Fitting a nanobody to Gibberellin-regulated protein 7

A site that mixes charged and nonpolar groups poses a double problem: a binder must cover the greasy surface without stranding nearby charges away from water. Gibberellin-regulated protein 7 of Arabidopsis thaliana presented such a site, with tryptophan, leucine and cysteine lying among lysines and acidic residues. All structures here were computed, and each change in binding reflects a prediction of interface quality rather than a measurement.

The target sequence was: TISDAFGSGAVAPAPQSKDGPALEKWCGQKCEGRCKEAGMKDRCLKYCGICCKDCQCVPSGTYGNKHECACYRDKLSSKGTPKCP

The starting nanobody was: EVQLVESGGGLVQPGGSLRLSCAASGFFFEHHPMSWVRQAPGKGLEWVATIFGEDSIADYVDSVKGRFTISRDNAKKSLYLQMNSLRAEDTAVYYCAKGVARNLTFDSRGQGTLVTVSS

Predicted structure:
């Protein structure tokens, strides 16, 4: 979480993707593996990437195993359905 | 519950070396980036290094590049920091942190281990 930013309970906004290319590269690699058997690969890669950047974790395999990454498992869409592939 | 326990700190002369260790439990260690951050006396936290996997991407603050090496052993759920060519400005409490802590945002950290570099 945005745990140790000392702005009095204010979330330190991710001012943008200046957090370094290393996270984006790692997430790309993890999501390529996660999504390799996906029927709609571009959509899978999109949401896996969003979830990975937020959670810094992608479950093993091409499906399931979400217990490995609680943040990834628990993210919901605006409709209350699971967000992360 | 996430637990992170650092060890290996101590007093060392400039130019010397130390190896820090961090024992991790309570989460699937191998699926998470891990970081070292440090806090010099009377100062704020400073990110030092992040490792994403055992044989993959690692990143360092410029002031330690070439001197420090972050590594991990996923089977032992352990994170390491090899510190060589230590300088007085490396004196700090070093914390093991779960997650990418580059902007000092991370989920959890340990209690820290003190490294003092002094003649």
């Amino acid at each position: 979480t945005i745990s140790d930013a000392f702005g009095s309970g204010a979330v330190a906004p991710a001012p943008q993707s200046k957090d370094g290319p290393a996270l984006e590269k790692w997430c790309g690699q993890k999501c390529e593996g996660r999504c390799k058997e996906a029927g709609m690969k571009d959509r899978c890669l999109k949401y896996c990437g969003i979830c990975c950047k937020d959670c810094q974790c992608v479950p093993s395999g091409t499906y399931g195993n979400k217990h490995e990454c609680a943040c990834y498992r628990d993210k919901l869409s605006s409709k209350g359905t699971p967000k992360c592939p | 519950e996430v637990q992170l326990v650092e060890s290996g700190g101590g007093l060392v002369q400039p130019g010397g070396s130390l190896r820090l260790s961090c024992a991790a439990s309570g989460f699937f260690f191998e699926h998470h980036p891990m970081s070292w951050v440090r806090q010099a006396p009377g100062k704020g936290l400073e990110w030092v290094a992040t490792i994403f996997g055992e044989d993959s991407i690692a990143d360092y603050v410029d002031s330690v590049k070439g001197r420090f090496t972050i590594s991990r052993d996923n089977a032992k759920k352990s994170l390491y920091l090899q510190m060589n060519s230590l300088r007085a400005e490396d004196t700090a409490v070093y914390y093991c942190a779960k997650g990418v802590a580059r902007n000092l945002t991370f989920d959890s950290r340990g209690q820290g281990t003190l490294v003092t570099v002094s003649s």

Residues are numbered sequentially along each chain, not by an antibody scheme. In the nanobody's first binding loop, CDR1, Phe28 lay against target His67 and Glu68, His31 hydrogen-bonded to that glutamate, His32 touched target Cys57, and Pro33 met target Trp26 and Gln56. In CDR2, Phe52 and Ile57 covered a helical target patch comprising Ala22, Leu23, Lys25 and Trp26. In CDR3, the backbone of Val100 hydrogen-bonded to target Gln56.

The first mutant, His32Thr + Phe52Val + Gly99His, altered all three loops and weakened the modelled interaction. No reliable pose emerged. Valine may have covered the target helix less well than phenylalanine, but the effects of the three edits could not be separated.

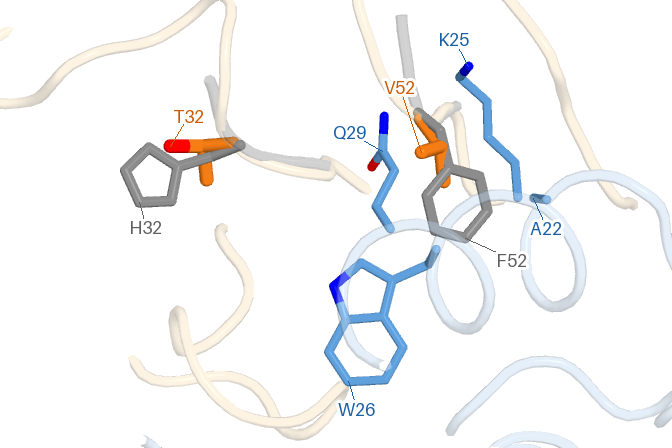
Phe52Val and His32Thr are shown with the old binder laid onto the new pose, old side chains in gray, new ones in orange, and target Ala22, Lys25, Trp26 and Gln29 in blue. Only one of the repeated predictions is pictured each time, with dashes for its possible hydrogen bonds; the text follows the consensus of the predictions, so the two can differ.

Phe28Asp, in CDR1, left the predicted strength about the same. The aspartate lost the ring's contact with target His67 and placed a negative charge beside target Glu68, while binder His31 lost its hydrogen bond. The pose shifted, and new contacts, including binder Trp47 and Val100 with target Asp19, may have offset these costs. The starting design remained the current lead.

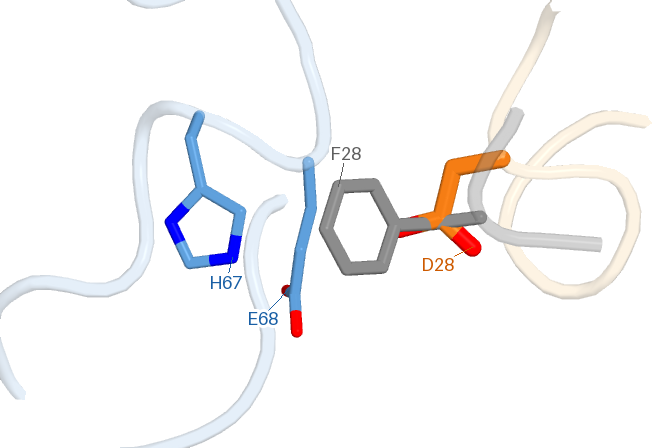
Phe28Asp is shown beside target His67 and Glu68.

With Phe106Ser, in CDR3, the modelled interaction grew stronger. Neither side chain made steady contact with the target, so direct contacts did not explain the gain. An indirect effect on the loop was plausible, since the pose shifted and binder Trp47 reached target Ser17. This mutant became the current lead.

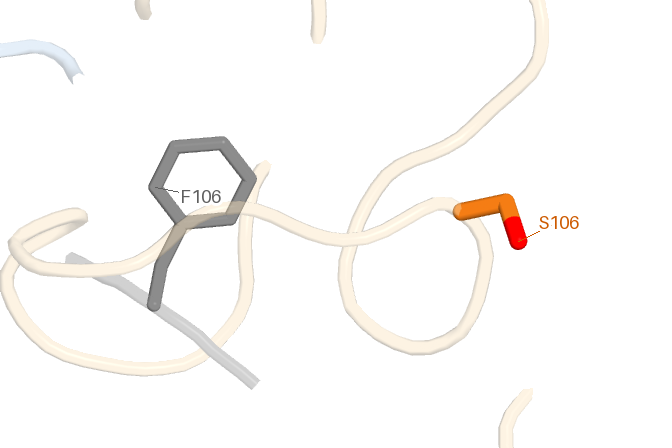
Phe106Ser is shown with the old binder laid onto the new pose and no target residue near enough to draw.

Ser56Thr + Val100Ala made little difference to the computed interaction. Binder position 56, in CDR2, had no steady target contact in either form. Alanine gave up the valine's packing against target Asp19, Leu23 and Gln56 but kept the backbone hydrogen bond to Gln56, which needs no particular side chain. Neither edit was kept.

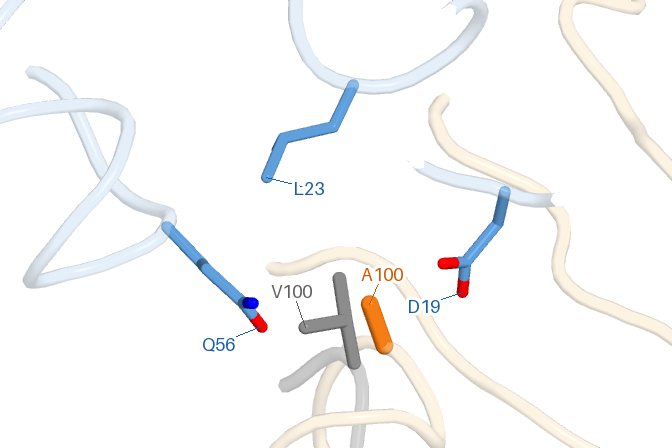
Val100Ala is shown with target Asp19, Leu23 and Gln56.

Phe28Gln + His32Thr + Arg102Ser made the modelled interaction far weaker. The edits removed two CDR1 rings that had rested on target His67, Glu68 and Cys57, along with a CDR3 arginine that had grazed target Asp19, Leu23 and Lys53. Lost packing was a possible cause, although the new pose was too uncertain to interpret.

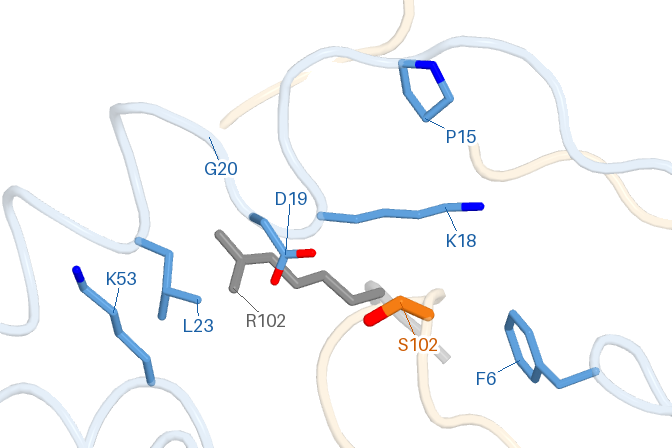
Arg102Ser is shown among target residues including Asp19, Leu23 and Lys53.

For Phe28Tyr + Phe52Leu + Ile57Tyr, predicted binding fell sharply. Again the binder could not be placed with confidence. Both CDR2 edits changed residues that had touched target Trp26, so removing one ring and adding another may have spoiled the fit there, but no single edit could be blamed.

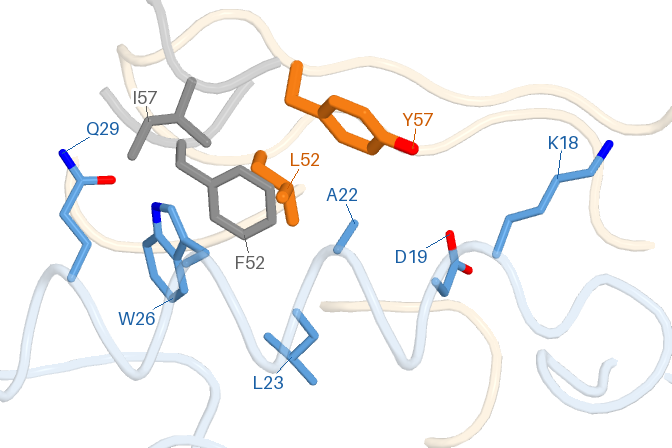
Phe52Leu and Ile57Tyr are shown near target Ala22, Leu23, Trp26 and Gln29.

Phe28Tyr + His31Leu, both in CDR1, strengthened the modelled interaction. Tyrosine preserved the ring's packing against target His67 and Glu68. Leucine gave up the histidine's hydrogen bond to Glu68 but still touched it and also reached target Cys57, suggesting that nonpolar coverage suited this spot. The credit belonged to the pair, which joined Ser106 in the current lead.

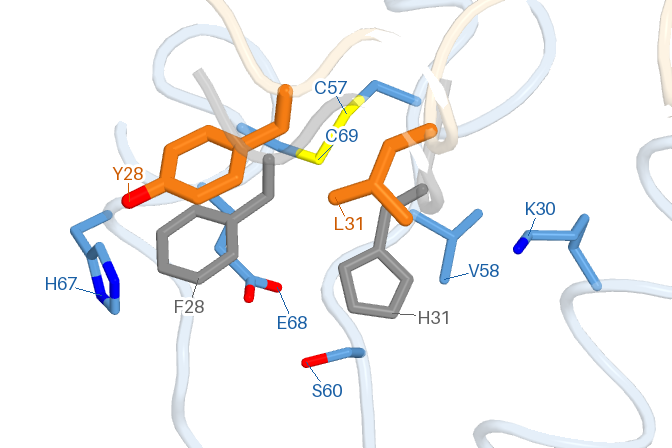
His31Leu and Phe28Tyr are shown with target residues including Cys57, His67 and Glu68.

Val100Ala, now on its own, left the computed interaction essentially unchanged. In a shifted pose, the smaller side chain touched target Asp19 instead of Gln56, while the backbone bond to Gln56 survived. The valine's extra methyl groups therefore seemed dispensable, though the edit was not adopted.

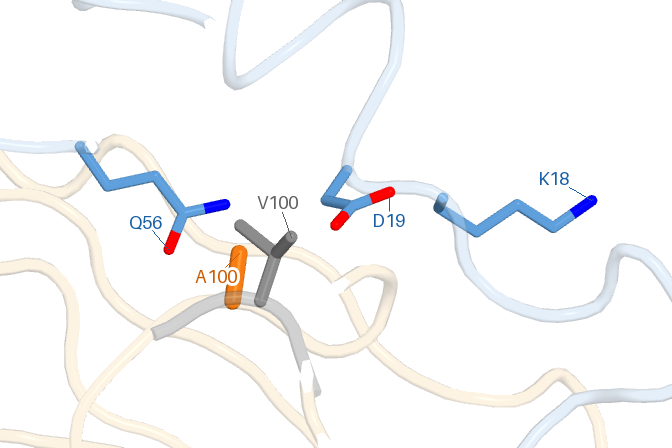
Val100Ala is shown beside target Lys18, Asp19 and Gln56.

Ile57Gln + Val100Leu roughly matched the current lead in predicted strength. Glutamine traded the isoleucine's packing on target Ala22, Lys25 and Trp26 for a hydrogen bond to target Gln29. Leucine retained both kinds of contact with target Gln56 and reached target Leu23. Gains and losses may have balanced as the pose shifted, and the current lead stood.

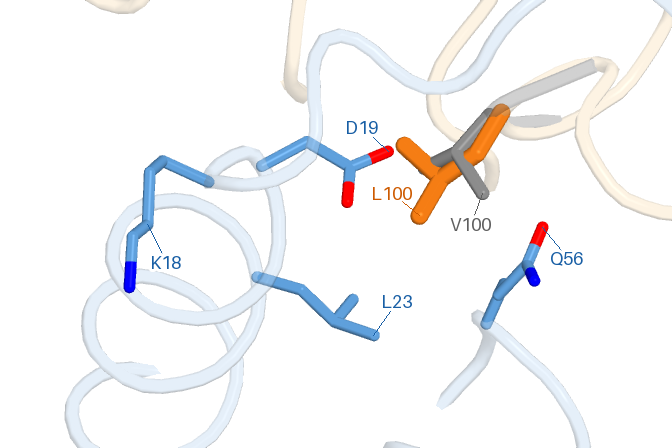
Val100Leu is shown with target Lys18, Asp19, Leu23 and Gln56.

After Ile57Trp + Val100Asn, the modelled interaction was much weaker. Tryptophan contacted target Lys25, Trp26 and Gln29 but lost Ala22, and asparagine kept the backbone bond to target Gln56 without packing against it. The bulky ring may have displaced the binder, or the polar amide may have been poorly accommodated where alanine, valine and leucine were tolerated.

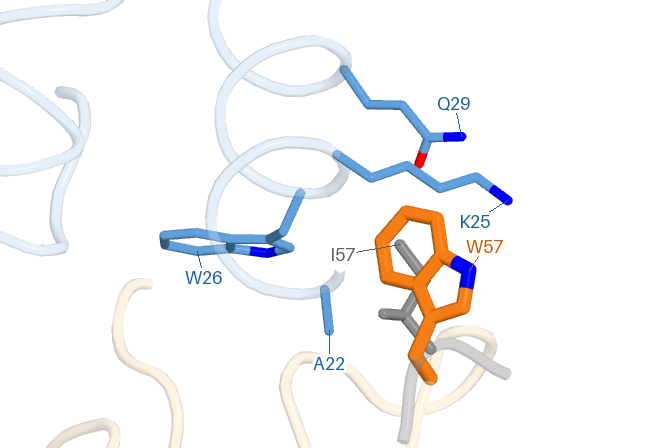
Ile57Trp is shown against target Ala22, Lys25, Trp26 and Gln29.

Gly99His, in CDR3, reduced the predicted strength. Glycine had only brushed target Gln56, whereas histidine lay against target Pro15 in a different pose. Having no side chain, glycine fits tight spaces and unusual backbone angles, and the original arrangement may have needed either property.

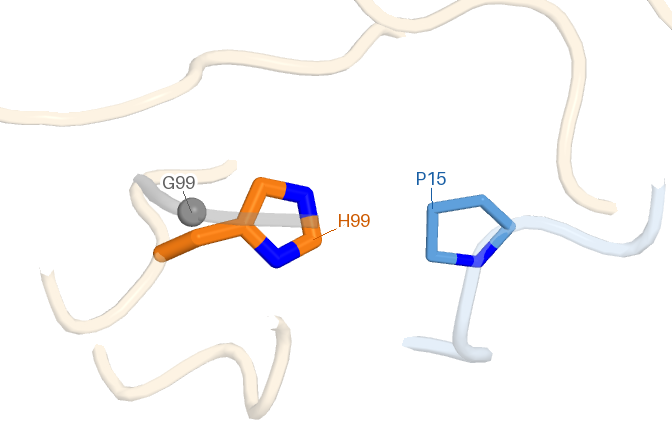
Gly99His is shown near target Pro15, with the old binder laid onto the new pose.

His32Thr alone gave a weaker modelled interaction. The short, branched threonine lost the histidine's contact with target Cys57 and only skimmed target Gln56, suggesting that this CDR1 position needed the reach of a ring. The same edit may have contributed to the decline of both earlier mutants that carried it.

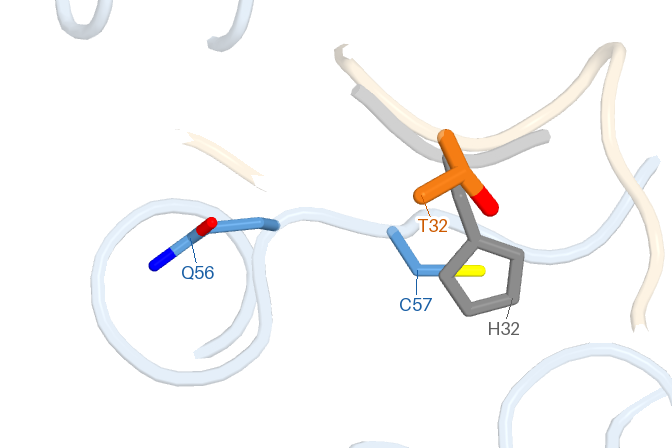
His32Thr is shown with target Gln56 and Cys57.

Arg102Phe, in CDR3, had no clear effect on predicted binding. In the current lead, the arginine formed a salt bridge with target Asp19. Phenylalanine instead leaned on target Lys18 and made a backbone hydrogen bond with target Val11, while the shifted pose cost binder Val100 its bond to target Gln56. One set of contacts apparently compensated for the other, and arginine was retained.

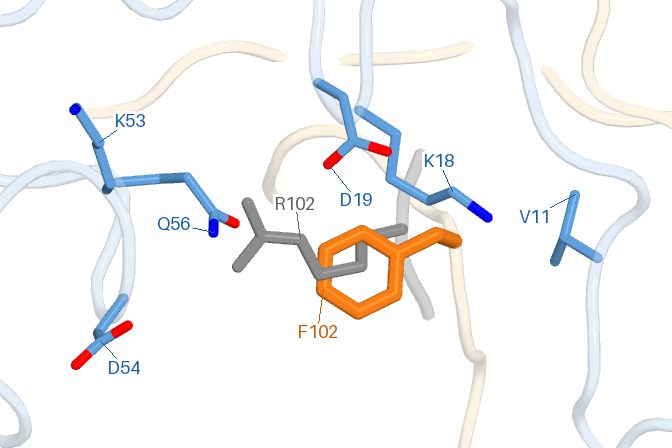
Arg102Phe is shown among target residues including Val11, Lys18, Asp19 and Gln56.

His32Phe + Ala101Gly + Thr105Asn made the modelled interaction stronger. Phenylalanine rested on target Cys57 as histidine had, and a less polar ring plausibly suited the sulfur-containing side chain. The two CDR3 positions had no steady target contact before or after, but could have influenced the loop's shape, so the gain could not be assigned to one edit. All three were kept.

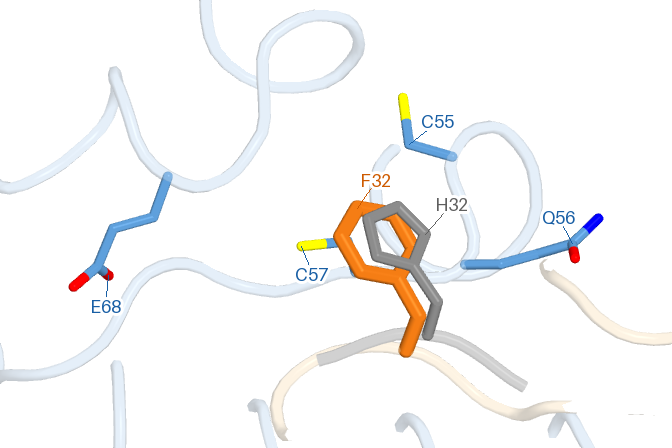
His32Phe is shown with target Cys55, Gln56, Cys57 and Glu68.

The best design thus carried Phe28Tyr + His31Leu + His32Phe + Ala101Gly + Thr105Asn + Phe106Ser. Its interface was confidently predicted, and its modelled interaction was far stronger than that of the starting nanobody.

Its sequence was: EVQLVESGGGLVQPGGSLRLSCAASGFYFELFPMSWVRQAPGKGLEWVATIFGEDSIADYVDSVKGRFTISRDNAKKSLYLQMNSLRAEDTAVYYCAKGVGRNLNSDSRGQGTLVTVSS

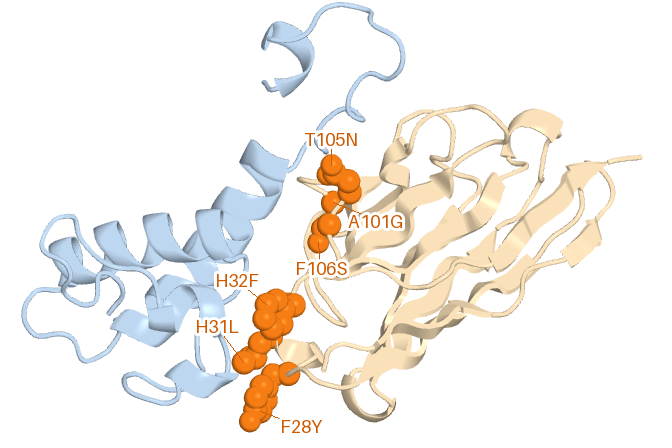
The final complex is shown with the target in pale blue, the binder in pale orange, and side chains that differ from the start as orange spheres.

The predictions favored a largely nonpolar CDR1: Tyr28 against target His67 and Glu68, with a hydrogen bond to the histidine, Leu31 and Phe32 over target Cys57, and Pro33 against target Trp26 and Gln56. In CDR2, Phe52 covered target Ala22, Leu23 and Trp26, with binder Ile57 alongside at target Lys25. In CDR3, they favored glycine at 99, serine rather than phenylalanine at 106, and an aliphatic residue at 100 whose backbone bonded to target Gln56. Binder Arg102 paired with target Asp19, although that salt bridge was replaceable. The clearest edits to avoid were His32Thr and Gly99His. Replacing Phe52, putting a large aromatic residue at binder position 57 and putting asparagine at 100 were also disfavored, but on the evidence of combined edits only.